User: How does this starting minibinder sit on its target, a YbjN domain-containing protein?

Target: MSEFFSEEAPARDFYTAQEILDLALEWGANATLIDDGGEVIIELERADRSMHLDLGQPAQFYGDFWCRAWVSVPAAPHRFCDRWNEFPYFGAFSVVYDVNDFPERSEAGFLIRAVQVIEFDRYRKQQDIFLDVMLFWYAIELVQSGVTSGESEVEQLRANFAKDGLSRWWFGEE

Starting design: MNEKAKEILEFLAEAYKVLEKEYEEAIELIKDESVSEEEREEAEARAETINKKFRKMKAIVLFILMQ

Predicted complex (target, then binder):
């Protein structure tokens, strides 16, 4: 983990799928590059959860790519999505009805897909780009671990996020 | 606080140290009258990108603290 941030890497014009795969492996994920001739997908699995990175057509890294992850909820899937979509920092949430979009089976009632675009910036470092992937993964992990409906959680997050004075809480300031 | 939350917070703390340093460097470039307009624009984009990460990290920490 700390080694991931310890190296000063130069900004690059592009990143290959293999480079992103290597970063996922260094992070400790089980990662597999899937190339079906039309799309390149990296399937990540860590701590019994999975996520897909959809990189698009086989090529050099060209622009934005999509992170997709899944959450299982016991009830009220549309309300869950409506609520979490009001808090824009963890991604966009939608109900899954097509099992072919599901990378793993779920017994928890309803399947929700969360997506977030990882924006390409030719001046970004490799670890900076993958940091966005890791933040998304952790956010979805927390949503999954705390989930009943999202009603109380989202309202509290919106209220607390609006408060002044939270910019420095890594240093104990709240 | 459970072990998962501790792992996430430790990761965020390390990420924050790196990002804060890079953010301060970008701000210094924005203020530096001797840098090119292109270099200043790059620094502004870098700072905004880092601010977006800070906001998402803030959201994650807030969510952990609510639990």
């Amino acid at each position: 983990m700390s080694e991931f941030f310890s190296e000063e890497a130069p900004a690059r014009d592009f990143y290959t799928a293999q480079e992103i795969l290597d970063l996922a492996l260094e992070w400790g994920a089980n990662a597999t590059l899937i190339d079906d001739g039309g799309e390149v997908i990296i399937e990540l699995e860590r701590a019994d959860r999975s996520m897909h990175l959809d990189l698009g057509q086989p090529a050099q890294f060209y622009g934005d790519f999509w992170c997709r992850a899944w959450v299982s909820v016991p009830a009220a899937p549309h309300r869950f999505c409506d609520r979490w979509n009001e808090f824009p920092y963890f991604g966009a949430f939608s109900v899954v009805y097509d099992v072919n979009d599901f990378p793993e089976r779920s017994e928890a009632g309803f399947l929700i897909r969360a997506v977030q675009v990882i924006e390409f910036d030719r001046y970004r470092k490799q670890q900076d780009i993958f940091l966005d992937v890791m933040l998304f993964w952790y956010a979805i992990e927390l949503v999954q671990s705390g989930v009943t409906s999202g009603e109380s959680e989202v309202e509290q997050l919106r209220a607390n996020f609006a408060k002044d004075g939270l910019s420095r809480w890594w240093f104990g300031e709240e | 606080m459970n072990e998962k939350a501790k792992e996430i917070l430790e990761f965020l703390a390390e990420a924050y140290k790196v990002l804060e340093k890079e953010y301060e460097e970008a701000i210094e470039l924005i203020k530096d009258e001797s840098v090119s307009e292109e270099e200043r624009e790059e620094a502004e984009a870098r700072a905004e990108t880092i601010n977006k990460k800070f906001r998402k990290m803030k959201a994650i920490v807030l969510f952990i603290l609510m639990q």

Model: Every structure and binding outcome here is computed, and none is measured. The binder lays two helices across a largely hydrophobic surface. On the first, I8 and F11 meet target Y138, while K4 and E7 form salt bridges with target E141 and R46. On the second, A59, I60 and F63 gather around target F90. This design is our first baseline.

User: Would F11M disrupt binding to the target?

Model: Yes, predicted binding is severely disrupted. Binder F11 nestles among target F5, L131, M134 and Y138, and with methionine the candidate has no reliable placement. A flexible chain probably cannot replace the broad ring there.

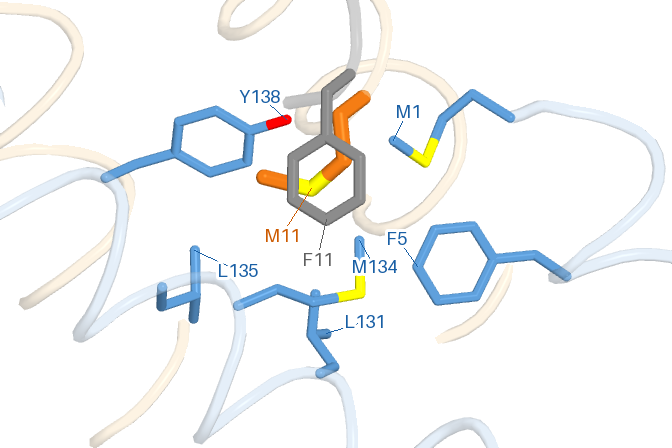
F11M near target F5, L131, M134 and Y138, with the old side chain gray, the new one orange and target residues blue. In every panel, a dashed line is a polar contact in that particular model; the text follows the consensus of the predictions, so the two can differ.

User: Evaluate the effect of L12M with E14D on affinity.

Model: Predicted affinity decreases sharply. In the baseline, binder L12 touches target W170, and binder E14 hydrogen-bonds to the backbone of target S2. The candidate cannot be placed with confidence, so its contacts do not reveal which swap matters.

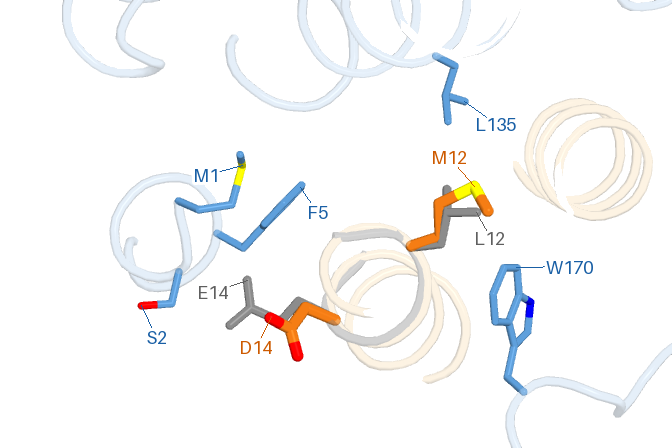
L12M and E14D laid onto the earlier design's pose, near target S2, F5, L135 and W170.

User: Does E14D alone raise, lower or preserve binding?

Model: It preserves predicted binding, and the baseline stays. The shorter acid keeps the hydrogen bond to target S2 and the contact with target F5. This suggests that the previous loss comes from L12M or from the combination.

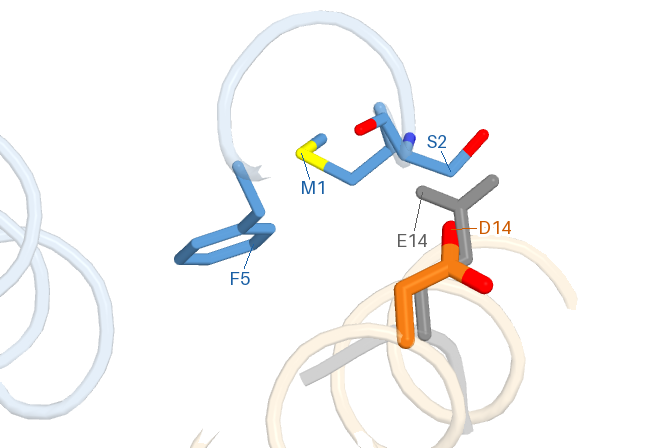
E14D beside target M1, S2 and F5.

User: Would K4N with I60F disrupt binding?

Model: Yes, modelled binding falls steeply, leaving no dependable pose. Asparagine cannot keep binder K4's salt bridge to target E141, and phenylalanine may crowd the space that binder I60 occupies against target F90, L135 and A139. Either could be responsible.

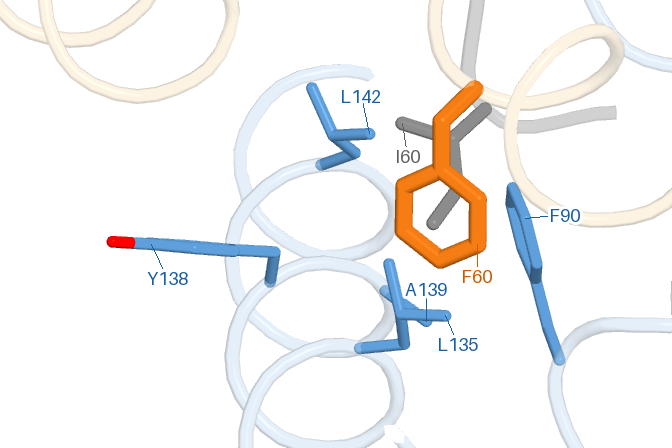
I60F among target F90, L135, Y138, A139 and L142.

User: How does F63L affect affinity?

Model: Predicted affinity increases, and this candidate becomes the baseline. On the second helix, leucine keeps the ring's contacts with target W84, F90 and L142 but gives up V143, E153 and L157. Elsewhere, binder A45 and K53 gain packing against target Y123 and D128. The smaller hydrophobic side chain may let the helix settle better.

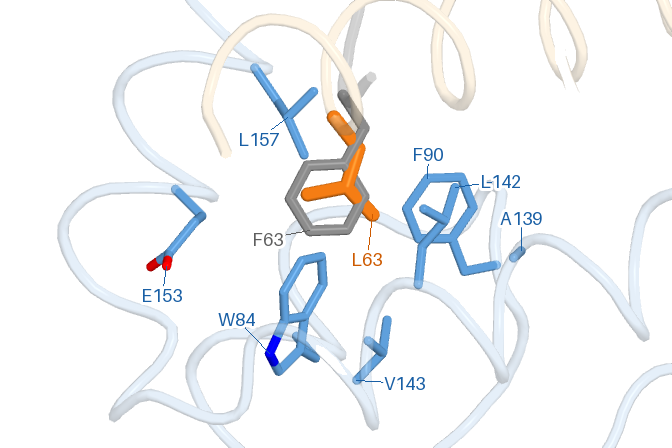
F63L with target W84, F90, L142, V143, E153 and L157.

User: Indicate whether I8Y with A59W raises, lowers or preserves binding.

Model: The pair greatly lowers predicted binding. Binder I8 lies against target Y138 and L142, and binder A59 faces target F87, F90 and F161. Both swaps add bulk at occupied sites, so crowding is plausible, though there is no trustworthy pose to show it.

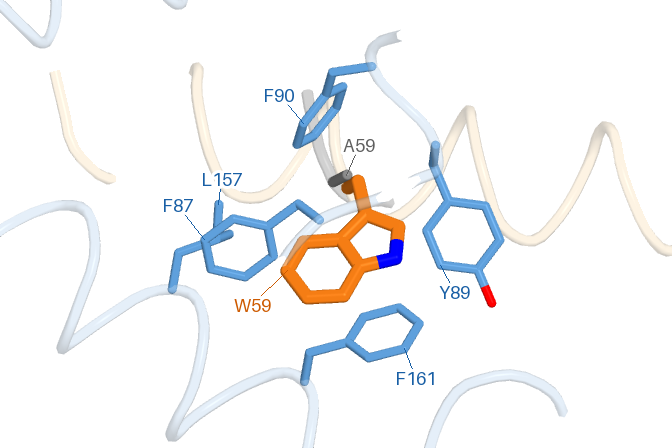
A59W facing target F87, Y89, F90, L157 and F161.

User: Would A59F disrupt binding?

Model: Yes, binding is predicted to weaken. The ring reaches target W84 and Y89 and keeps F90, but loses alanine's contacts with F87 and F161. Binder K58 also loses its hydrogen bond to the backbone of target F161. Alanine may allow a closer fit against this aromatic patch.

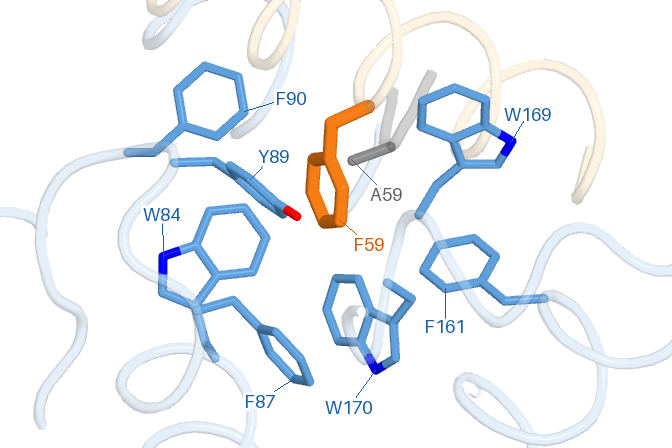
A59F among target W84, F87, Y89, F90 and F161.

User: Evaluate the effect of K58A with I60L on affinity.

Model: Computed affinity increases, so both swaps join F63L in the baseline. Binder A58 touches target F171, replacing lysine's contacts with target F161 and L166. Binder L60 keeps target F90 and A139 while trading L135 for Y138 and L142. On the first helix, F11 gains target F130 and A15 gains target L131. The hydrophobic surfaces may mesh better, but neither swap can take the credit alone.

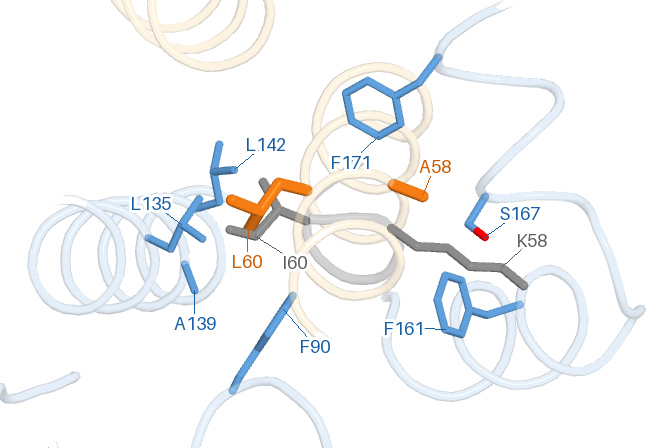
K58A and I60L with target F90, L135, A139, L142, F161 and F171.

User: Does E24R with A59F raise, lower or preserve binding?

Model: It lowers predicted binding. Binder position 24 has no lasting target contact before or after. Binder F59 keeps alanine's partners and adds target W84, Y89 and L157, while binder L63 loses target F90. The ring may disturb its neighbours' fit, although the charge reversal could also contribute.

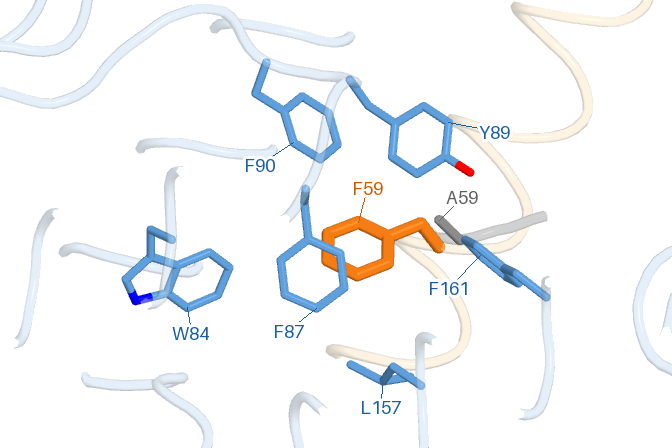
A59F beside target W84, F87, Y89, F90, L157 and F161.

User: Would E7D with K56E disrupt binding?

Model: Yes, expected binding weakens. Binder D7 loses glutamate's salt bridge to target R46 and hydrogen bond to target Y138, perhaps for lack of reach. Binder E56 loses lysine's hydrogen bonds to target Q116 and the Y89 backbone, and brings a negative charge close to target D132. Both changes look costly, but their shares are unknown.

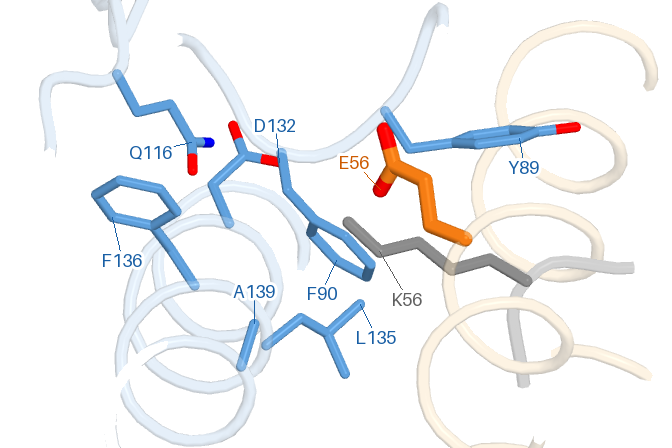
K56E near target Y89, F90, Q116, D132 and L135.

User: What does E22L do to affinity?

Model: Predicted affinity decreases. In the baseline, binder E22 on the first helix hydrogen-bonds to target Q127, despite the nearby like charge of target D128. Leucine only grazes target K125, and binder F11 loses target F130. This edge of the site seems to prefer a polar partner.

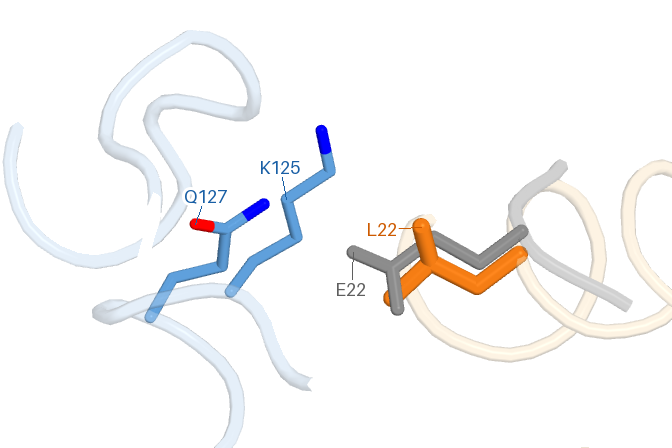
E22L beside target K125 and Q127.

User: Indicate whether E7W with K56Y raises, lowers or preserves binding.

Model: The pair lowers modelled binding. Binder W7 finds no stable partner in place of target R46 and Y138. Binder Y56 rests against target F90, L135 and A139 but lacks lysine's hydrogen bonds. Aromatic bulk apparently does not repay the lost polar links.

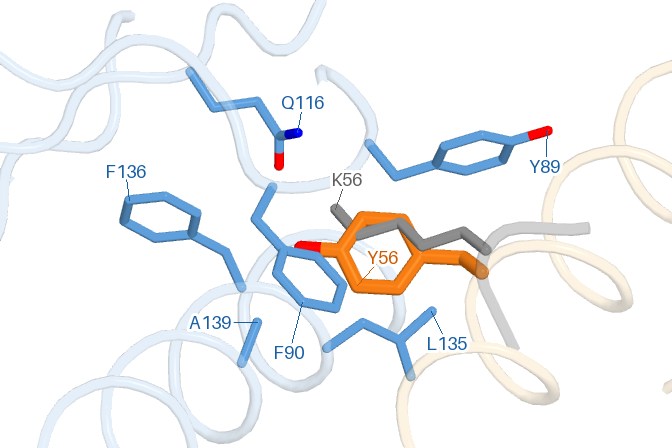
K56Y with target Y89, F90, Q116, L135 and A139.

User: Would E7R with Q67N disrupt binding?

Model: Yes, predicted binding drops. Arginine cannot pair with target R46 as glutamate does, and merely brushes target E141. At the binder's tail, Q67 hydrogen-bonds to target S145 and the L142 backbone, whereas the shorter N67 only skims target L142, G146 and E153. Either loss could explain the result.

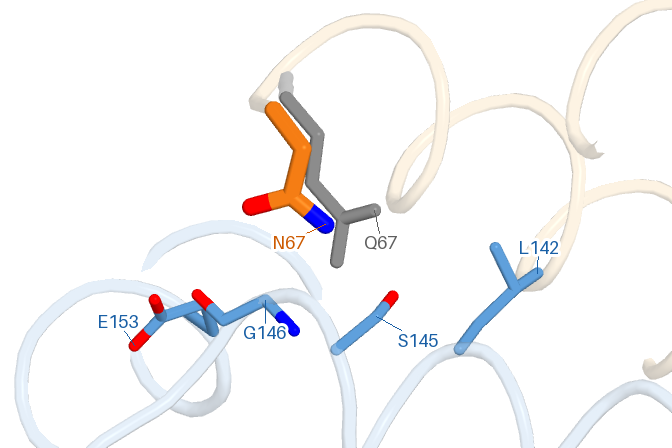
Q67N near target L142, S145, G146 and E153.

User: Evaluate the effect of F54Q with L60F on affinity.

Model: Computed affinity decreases greatly, and no credible pose emerges. Binder F54 has only a glancing contact with target F171, whereas binder L60 sits among target F90, Y138, A139 and L142. Phenylalanine at 60 again accompanies a large loss, which suggests crowding, but neither candidate isolates it.

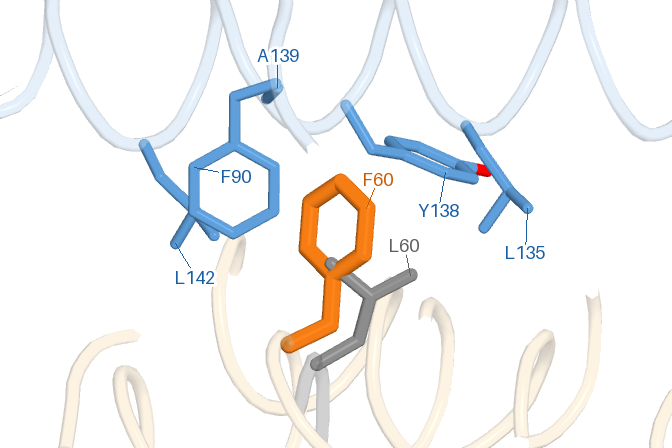
L60F among target F90, L135, Y138, A139 and L142.

User: Does A59F alone raise, lower or preserve binding on the current baseline?

Model: It lowers predicted binding, so the loss does not require E24R. Binder F59 adds target W84, Y89 and L157 to alanine's partners, F87, F90 and F161. These contacts do not explain the drop, though a strained fit is possible. Touching more residues need not improve a design.

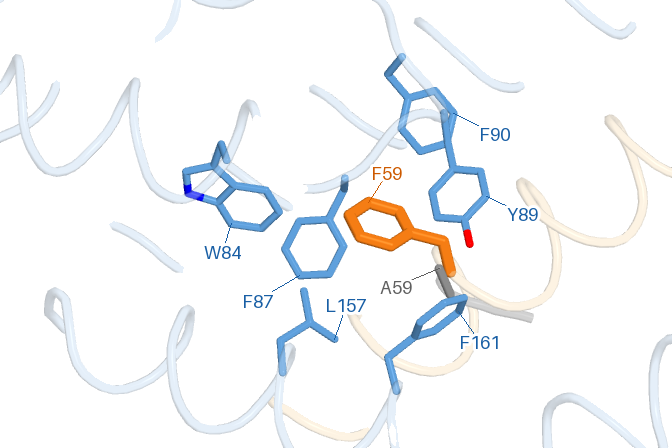
A59F surrounded by target W84, F87, Y89, F90, L157 and F161.

User: Would E7D with F54H disrupt binding?

Model: Yes, binding is expected to weaken. Binder H54 meets target F171 more fully than phenylalanine does, but binder D7 again loses target R46 and Y138. Those lost links are a likely cause, although the swaps are not separated.

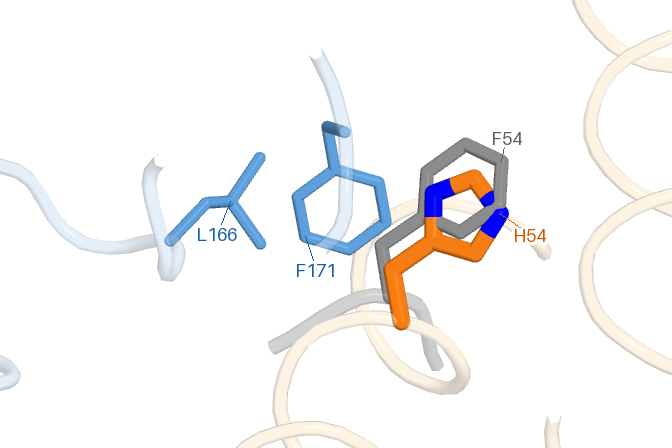
F54H beside target L166 and F171.

User: Which design is best overall?

Model: The one carrying K58A, I60L and F63L, which has a confidently modelled interface and is predicted to bind far better than the start.

Final design: MNEKAKEILEFLAEAYKVLEKEYEEAIELIKDESVSEEEREEAEARAETINKKFRKMAALVLLILMQ

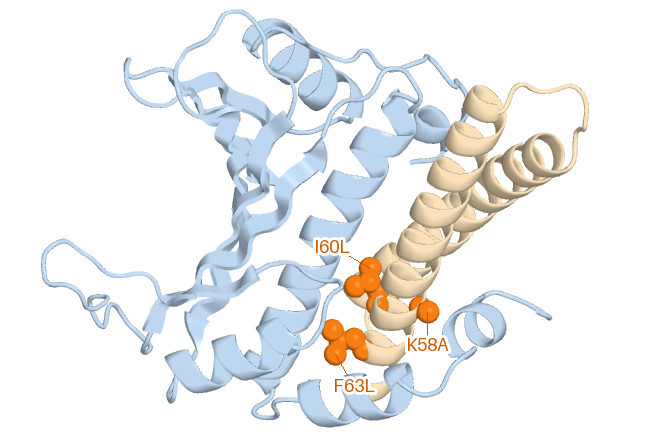
The whole final complex, with the target pale blue, the binder pale orange and side chains that differ from the start as orange spheres.

User: What does this target want from a binder?

Model: The predictions favor a hydrophobic centre with carefully sized side chains. On the binder's first helix, that means aromatic F11 against target F5, L131, M134 and Y138. On the second, it means small A59 against target F87, F90 and F161, with leucines at 60 and 63 against target F90 and L142. Binder L63 helps by itself, while L60 is supported only together with A58.

Around that centre, they favor polar side chains long enough to reach their partners: binder E7 to target R46 and Y138, E22 to target Q127, K56 to target Y89 and Q116, and Q67 to target S145. Of these, only E22 is changed alone. Binder position 14 accepts either acid.

They disfavor methionine at binder position 11, a large ring at 59 and leucine at 22. Paired swaps also argue, less certainly, against methionine at 12, phenylalanine at 60, an acid at 56 and replacing E7.